# Nanobody mutations against SprT

The target is protein SprT from Pseudomonas fluorescens: MPEQLNTRVEDCFQLAESFFKRPFKRPVVSLKLRGQKAGVAHLHENLLRFNPQLYRENTEHFLKQTVAHEVAHLIAHQLFGDRIQPHGEEWQLIMRGVYELPPDRCHTYEVKRRSVTRYIYKCPCADSDFPFSAQRHSLVRQGRRYLCRRCRNTLVFSGEMRVE

The starting binder is a nanobody (VHH): EVQLVESGGGLVQPGGSLRLSCAASGRTLSTFYNAWYRQAPGKGRELVAGILPKGGTYYADSVKGRFTISRDNAKNTLYLQMNSLRPEDTAVYYCVASDDFVALYRGSEDSENSYWGQGTLVTVSS

Predicted starting complex, target first:
């Protein structure tokens, strides 16, 4: 239901613009999020990621509270910059004052100030990814080797990069 | 234009209570973001408590649980109930109203959208 989600994001921005009497930049909205987190706000990229499975499981709560929770992070960032705590008084004031919602801190929400690129390495002994930083990846290209903790084989770059 | 007049300051012993009042004239307080600030001798101004047009409140960590901000819209008056007072609460307390939430929250005196009272002195001393 991307239309209802996008409409709620826009509604939340319009409420903030009415409250603060200034424009706010609209984010990119993505449904590329899995696992236990309902949403992630990427402050510098002005990006919201929402979990479509959790959205489908409890659509009413998601539209009412989850969207406002994540939009409030973007609003707080655009007003106050990086010097605030993510769920601090500024975010709480936006939740209470603009959205009239309790500022509940829920472990299913995440805020990232900056996205990073991960370079995915693999080992034959595990069906799991070994994400490397750009620095570690560069060291591998310069000849450094990193061993799997489990089987002691050298971890090998898969060719996949993942932005997180 | 709005004018703000604080009252209720005075000398009180540690552990005591005071209630500050801020009478507003000219415009209705509920159309503004309202706050109490304080300034201790030799210190900068510090946000104490604020109240939003629709009634939500917020407090500095140093006063949470001890101070309560409220507004009586019929009397166009802002209040600060101060309980369990400590010597470090000694300061001049200012009533502030603003059309600009960020200016109010950051305490900017240079904003044309902010109106400050003259202040009322609270002294907490044995």

The site is largely helical, with hydrophobic target residues Phe19, Phe20, Leu79, Phe80 and Leu93 alongside acidic Glu89 and Glu90. Numbering runs sequentially along each chain and follows no antibody scheme. All structures and outcomes here are computed predictions, not measurements.

Each round is compared with the reference, the best design so far, and its mutations are discarded unless the solution says they are kept.

## Round 1: T57P

Problem: What does T57P do in CDR2?

Solution: The modelled interaction is about as strong as before, so the starting design remains the reference. Thr57 only grazes target Arg96, and proline makes no lasting contact. Elsewhere, gains and losses may cancel: binder Leu52 reaches target Gly97, for example, while binder Lys64 loses its salt bridge to target Glu89.

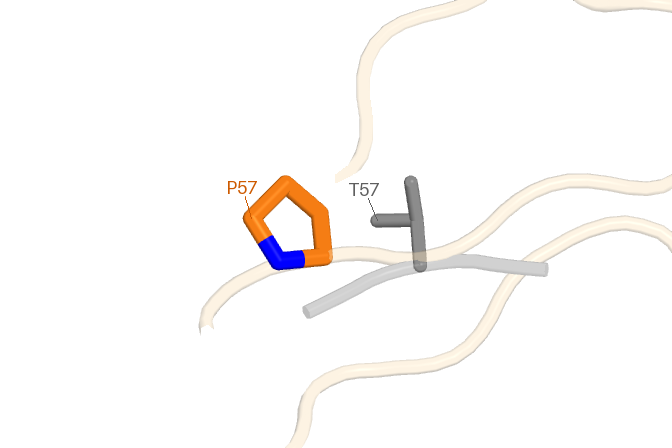
T57P is shown with the old side chain gray and the new one orange; target residues, blue in close-ups, are too distant to appear here. Dashes in these pictures mark polar contacts in a single prediction; the discussion ignores those that don't recur across predictions.

## Round 2: L52I

Problem: How does L52I, a swap between isomers in CDR2, compare?

Solution: It is predicted to weaken binding. Leu52 rests against target Phe19, and the isoleucine variant cannot be placed reliably. Branching closer to the backbone may spoil the fit even though size and hydrophobicity are preserved.

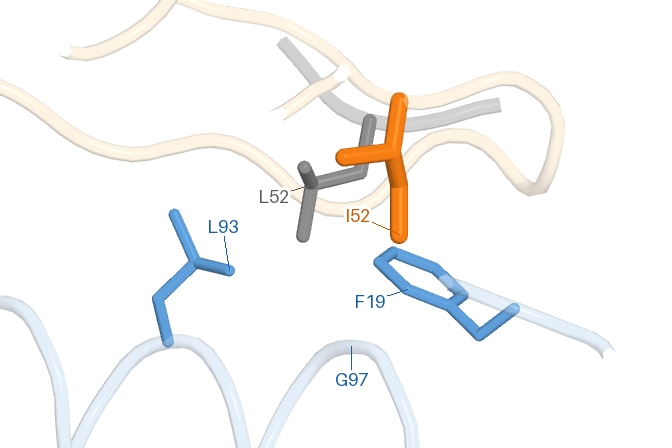
L52I is shown with target Phe19, Leu93 and Gly97.

## Round 3: S108D+N113S

Problem: What follows from S108D+N113S in CDR3?

Solution: The calculation disfavors the pair. Neither Ser108 nor Asn113 touches the target consistently, yet the mutant's binding position is uncertain. The contacts do not explain this result.

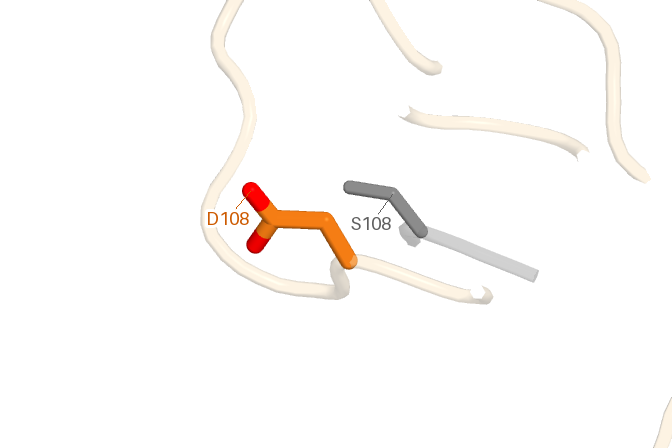
S108D is shown with no target residue near enough to draw.

## Round 4: L52K

Problem: What happens when L52K adds a positive charge to CDR2?

Solution: The modelled interaction gets weaker. Leucine offers target Phe19 a compact nonpolar surface, whereas the lysine variant has no dependable docking. A flexible, charged side chain probably suits this aromatic neighbor poorly.

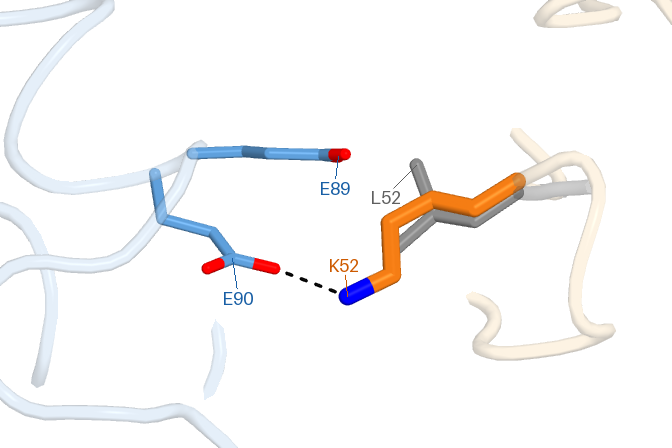
L52K is shown with target Glu89 and Glu90, the old binder overlaid on the new pose.

## Round 5: Y33F

Problem: Y33F removes a hydroxyl from CDR1. What is the effect?

Solution: Predicted binding is roughly unchanged, and the reference stays. Tyr33 lies against target Phe19 and hydrogen-bonds to its backbone. Phenylalanine keeps the ring but cannot make that bond. The mutant complex is uncertain, so whether the ring still packs there remains open.

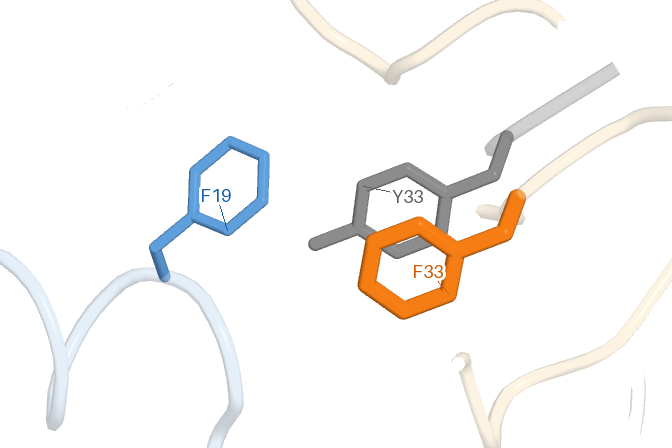
Y33F is shown with target Phe19.

## Round 6: Y59R+R106I

Problem: How does Y59R+R106I, spanning CDR2 and CDR3, fare?

Solution: Together the mutations are predicted to weaken binding. Tyr59 only brushes target Glu89, while Arg106 leans on target Phe80 near the like-charged target Arg83. Isoleucine would remove that repulsion, but no reliable complex emerges, and the loss cannot be assigned to either mutation.

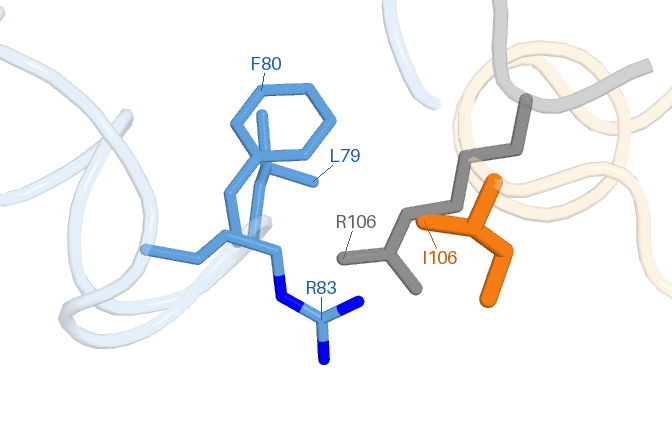
R106I is shown with target Leu79, Phe80 and Arg83.

## Round 7: K54R

Problem: What does K54R, which preserves a CDR2 charge, do?

Solution: It is disfavored by the calculation. Lys54 forms a salt bridge with target Glu100. Arginine could do so in principle, but this variant's placement is doubtful. Its bulkier tip may be harder to accommodate.

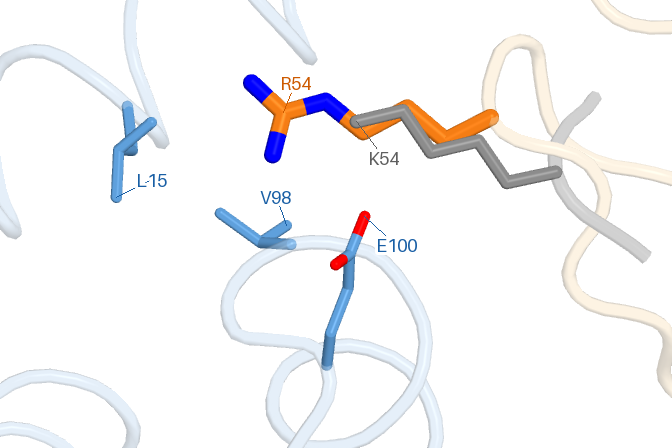
K54R is shown with target Leu15, Val98 and Glu100.

## Round 8: F101L

Problem: What is the effect of F101L in CDR3?

Solution: Predicted binding weakens. Phe101 sits against target Phe20 and Leu93, and with leucine the binder finds no convincing position. Leucine is also hydrophobic, so the size or flat face of the ring probably matters.

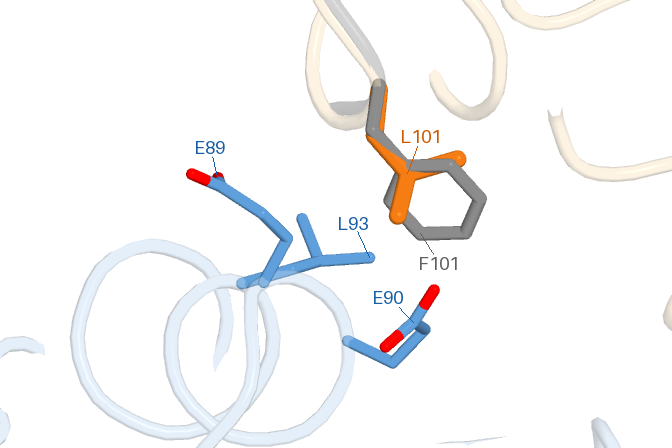
F101L is shown with target Glu89, Glu90 and Leu93, the old binder superimposed on the new pose.

## Round 9: Y58K

Problem: How does the design respond to Y58K in CDR2?

Solution: Its modelled interaction gets weaker. Tyr58 covers target Leu93, and the lysine variant yields no trustworthy arrangement. A narrow, charged chain is probably a poor substitute for a broad ring against leucine.

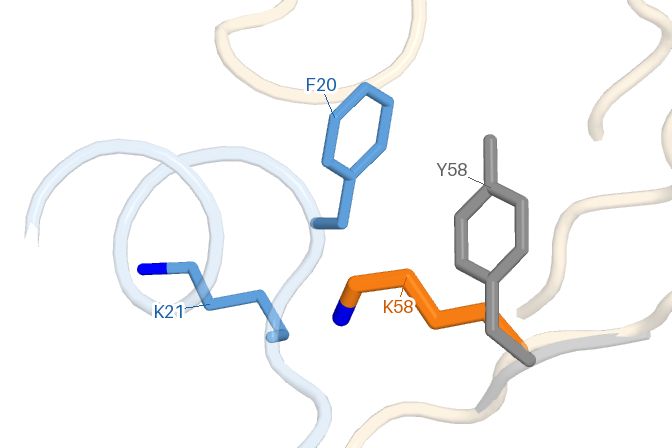
Y58K is shown with target Phe20 and Lys21, the old binder overlaid on the new pose.

## Round 10: Y59H+F101V

Problem: What comes of Y59H+F101V, in CDR2 and CDR3?

Solution: The combination is disfavored by the calculation. It alters Tyr59's marginal contact with target Glu89 and removes the Phe101 ring from target Phe20 and Leu93, leaving the complex poorly defined. Losing the ring is a plausible cause given round 8, but this round does not separate the mutations.

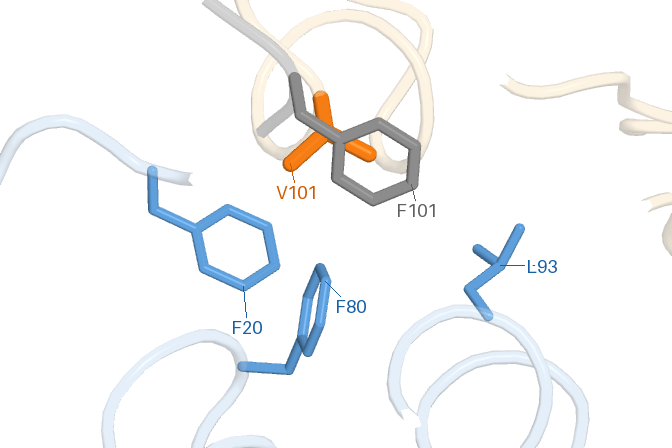
F101V is shown with target Phe20, Phe80 and Leu93.

## Round 11: G56P

Problem: What happens when G56P replaces a CDR2 glycine?

Solution: The modelled interaction gets slightly stronger, and G56P is kept in the new reference. Gly56 has no persistent target contact, whereas the proline ring meets target Arg96. Proline also restricts the backbone, which may steady the loop.

Elsewhere, binder Lys54 adds packing against target Glu100, and binder Asp61 no longer sits near the like-charged target Glu89. Binder Phe101 loses contact with target Leu93, perhaps limiting the gain.

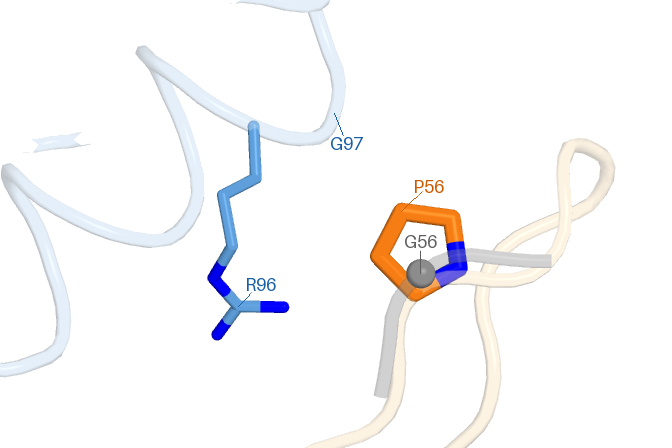
G56P is shown with target Arg96 and Gly97.

## Round 12: T31D+K54S

Problem: How does T31D+K54S, in CDR1 and CDR2, compare?

Solution: The pair is predicted to strengthen binding, and both mutations join G56P in the reference. Position 54 gives up its salt bridge and packing with target Glu100. Ser54 instead nestles against target Gly97 and hydrogen-bonds to its backbone, and binder Pro56 now reaches the same glycine.

Glycine leaves the backbone accessible, so a short polar partner may let the loop settle closer. Neither Thr31 nor Asp31 holds a steady contact, but without single mutants the credit belongs to the pair.

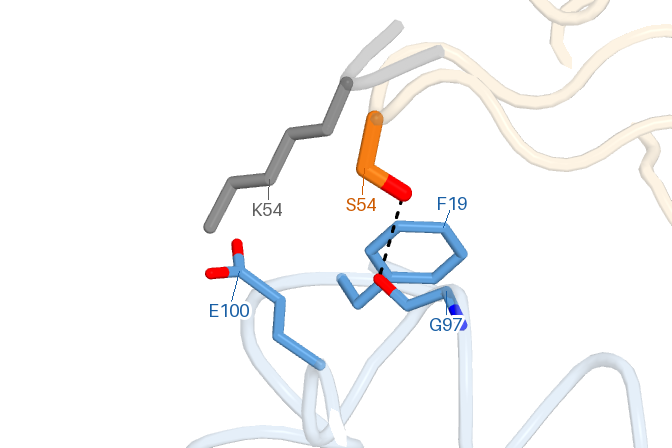
K54S is shown with target Phe19, Gly97 and Glu100.

## Round 13: Y58I

Problem: What does Y58I do in CDR2?

Solution: The modelled interaction becomes much weaker. Tyr58 still lies on target Leu93 in the reference, while the isoleucine variant cannot be positioned with confidence. Since lysine is also disfavored here, the ring's shape seems to matter beyond hydrophobicity alone.

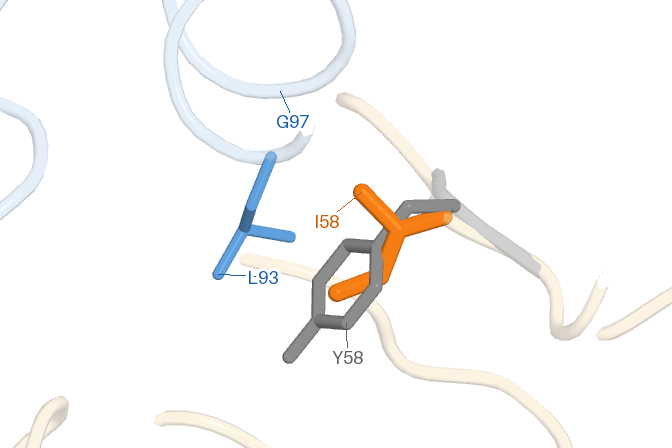
Y58I is shown with target Leu93 and Gly97, the old binder superimposed on the new pose.

## Round 14: L52G

Problem: What is the result of L52G in CDR2?

Solution: The calculation strongly disfavors it. Leu52 now spans target Phe19 and Leu93. Glycine has no side chain to bridge them, and no reliable docking results. Together with the isoleucine and lysine variants, this suggests a space fitted to leucine.

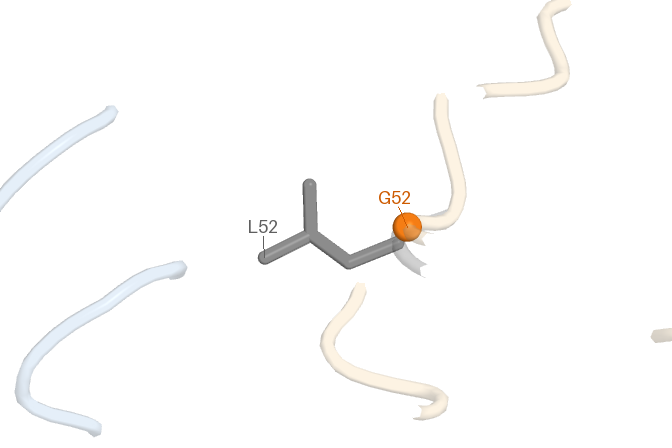
L52G is shown with the old binder overlaid on the new pose and no target residue near enough to draw.

## Round 15: F101V

Problem: How does F101V in CDR3 fare without Y59H?

Solution: It is predicted to weaken binding greatly. In this reference Phe101 contacts target Phe20 and Phe80, forming an aromatic cluster, and with valine the complex is uncertain. Valine is probably too short to reach both rings and, like leucine, lacks an aromatic face.

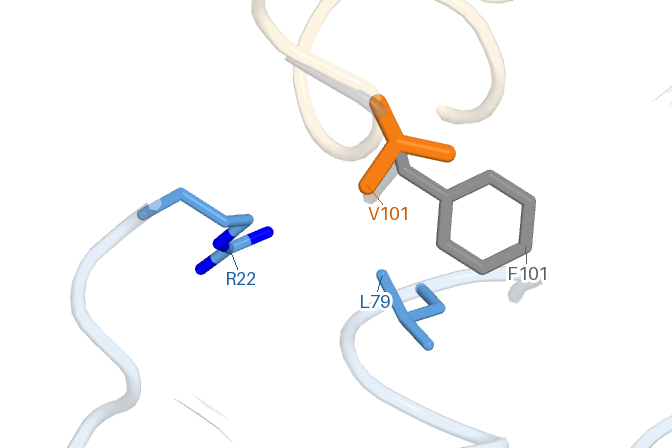
F101V is shown with target Arg22 and Leu79, the old binder superimposed on the new pose.

## Round 16: Y33F

Problem: What does Y33F in CDR1 do on a reference carrying T31D+K54S+G56P?

Solution: The modelled interaction gets much stronger, and Y33F is kept. The hydrogen bond to the backbone of target Phe19 disappears, but Phe33 now packs against target Phe20 as well as Phe19. Target Lys21 gains a backbone hydrogen bond with binder Asp31 and a salt bridge with binder Asp99. Target Glu89 gains a hydrogen bond from binder Tyr105 and loses its salt bridge with binder Lys64.

The same mutation makes little difference in round 5, although that structure is doubtful. The intervening mutations may allow a ring without a hydroxyl to settle further into the aromatic patch. A mutation's value can depend on its background.

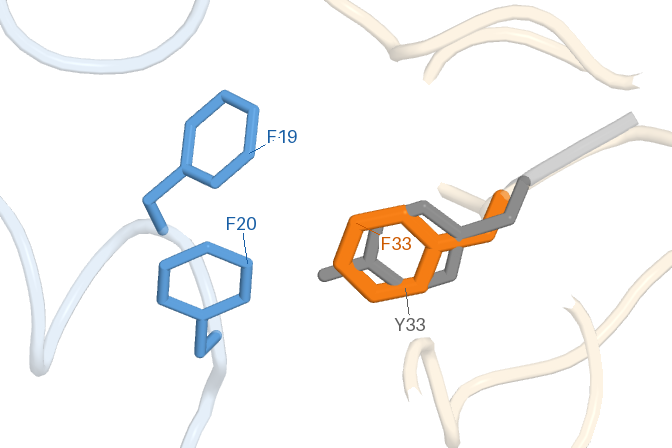
Y33F is shown with target Phe19 and Phe20.

## Round 17: F33V+Y59N

Problem: What follows from F33V+Y59N, in CDR1 and CDR2?

Solution: Predicted binding weakens. Val33 does not maintain the ring's contacts with target Phe19 and Phe20, while Asn59, like Tyr59, only skims target Glu89. Binder Asp31 and Asp99 lose their links to target Lys21, and binder Leu52 trades target Leu93 for Gly97.

New packing, such as binder Phe101 on target Phe19, apparently does not compensate. The contacts point toward F33V as the cause, though neither mutation is tested alone.

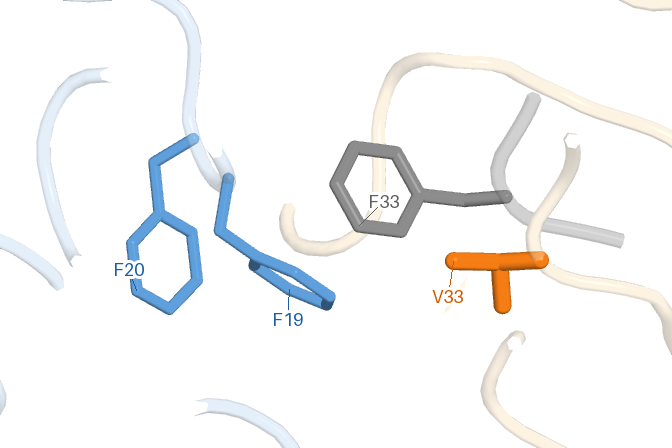
F33V is shown with target Phe19 and Phe20.

## Round 18: Y105H

Problem: Y105H exchanges one ring for another in CDR3. What is the effect?

Solution: The modelled interaction gets far weaker. Tyr105 lies against target Phe80, Glu89, Glu90 and Leu93 and hydrogen-bonds to both glutamates. The histidine variant has no well-defined placement. Its smaller ring probably cannot cover the nonpolar surface while also reaching the acids.

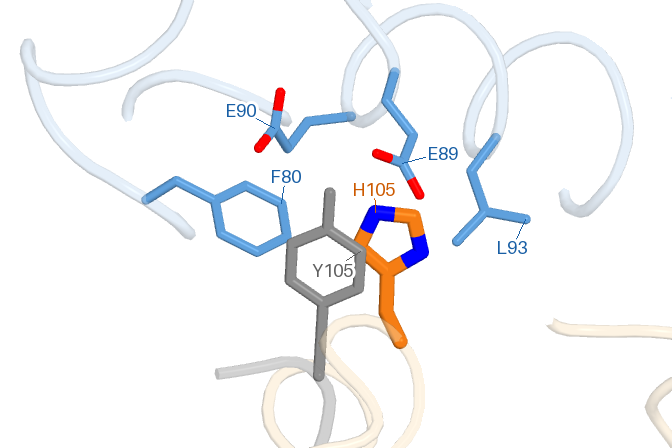
Y105H is shown with target Phe80, Glu89, Glu90 and Leu93.

## What SprT wants from a binder

The best design is that of round 16, T31D+Y33F+K54S+G56P. Its interface is modelled with confidence, and its predicted binding is far stronger than that of the starting design.

Its sequence is: EVQLVESGGGLVQPGGSLRLSCAASGRTLSDFFNAWYRQAPGKGRELVAGILPSGPTYYADSVKGRFTISRDNAKNTLYLQMNSLRPEDTAVYYCVASDDFVALYRGSEDSENSYWGQGTLVTVSS

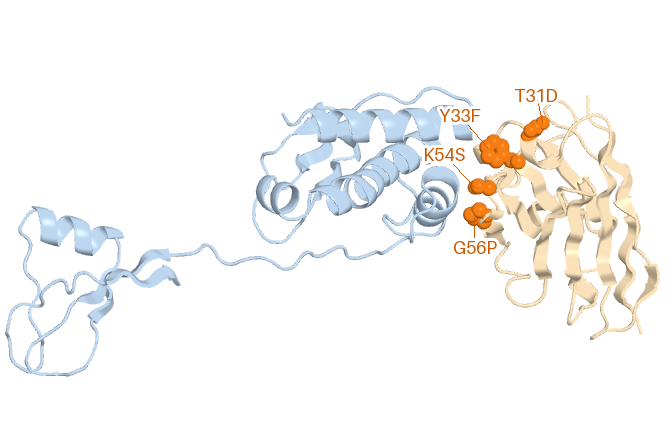
The final complex is shown with the target pale blue, the binder pale orange and the side chains of T31D+Y33F+K54S+G56P as orange spheres.

The predictions favor a closely fitted, largely aromatic core. Binder Phe33 meets target Phe19 and Phe20, binder Phe101 joins target Phe20 and Phe80, and binder Tyr58 covers target Leu93. Binder position 52 prefers leucine, bridging target Phe19 and Leu93. Position 105 prefers tyrosine, whose ring packs while its hydroxyl can engage the target's glutamates.

Around this core, the calculation favors binder Pro56 against target Arg96 and Gly97, and the small, polar binder Ser54 at the same glycine, tested only together with Asp31. Binder Asp99 pairs with target Lys21 and binder Val102 touches target Leu79 and Phe80, but alternatives to these two are untested.

The predictions argue against replacing the binder's rings at 58, 101 and 105, and probably 33, with smaller or nonaromatic side chains. They also disfavor arginine at 54, and rebranching, charging or removing the side chain at 52. Preserving every polar contact appears less important, since the favored design gives up some of the starting hydrogen bonding and salt bridging while gaining broader packing and new polar partners.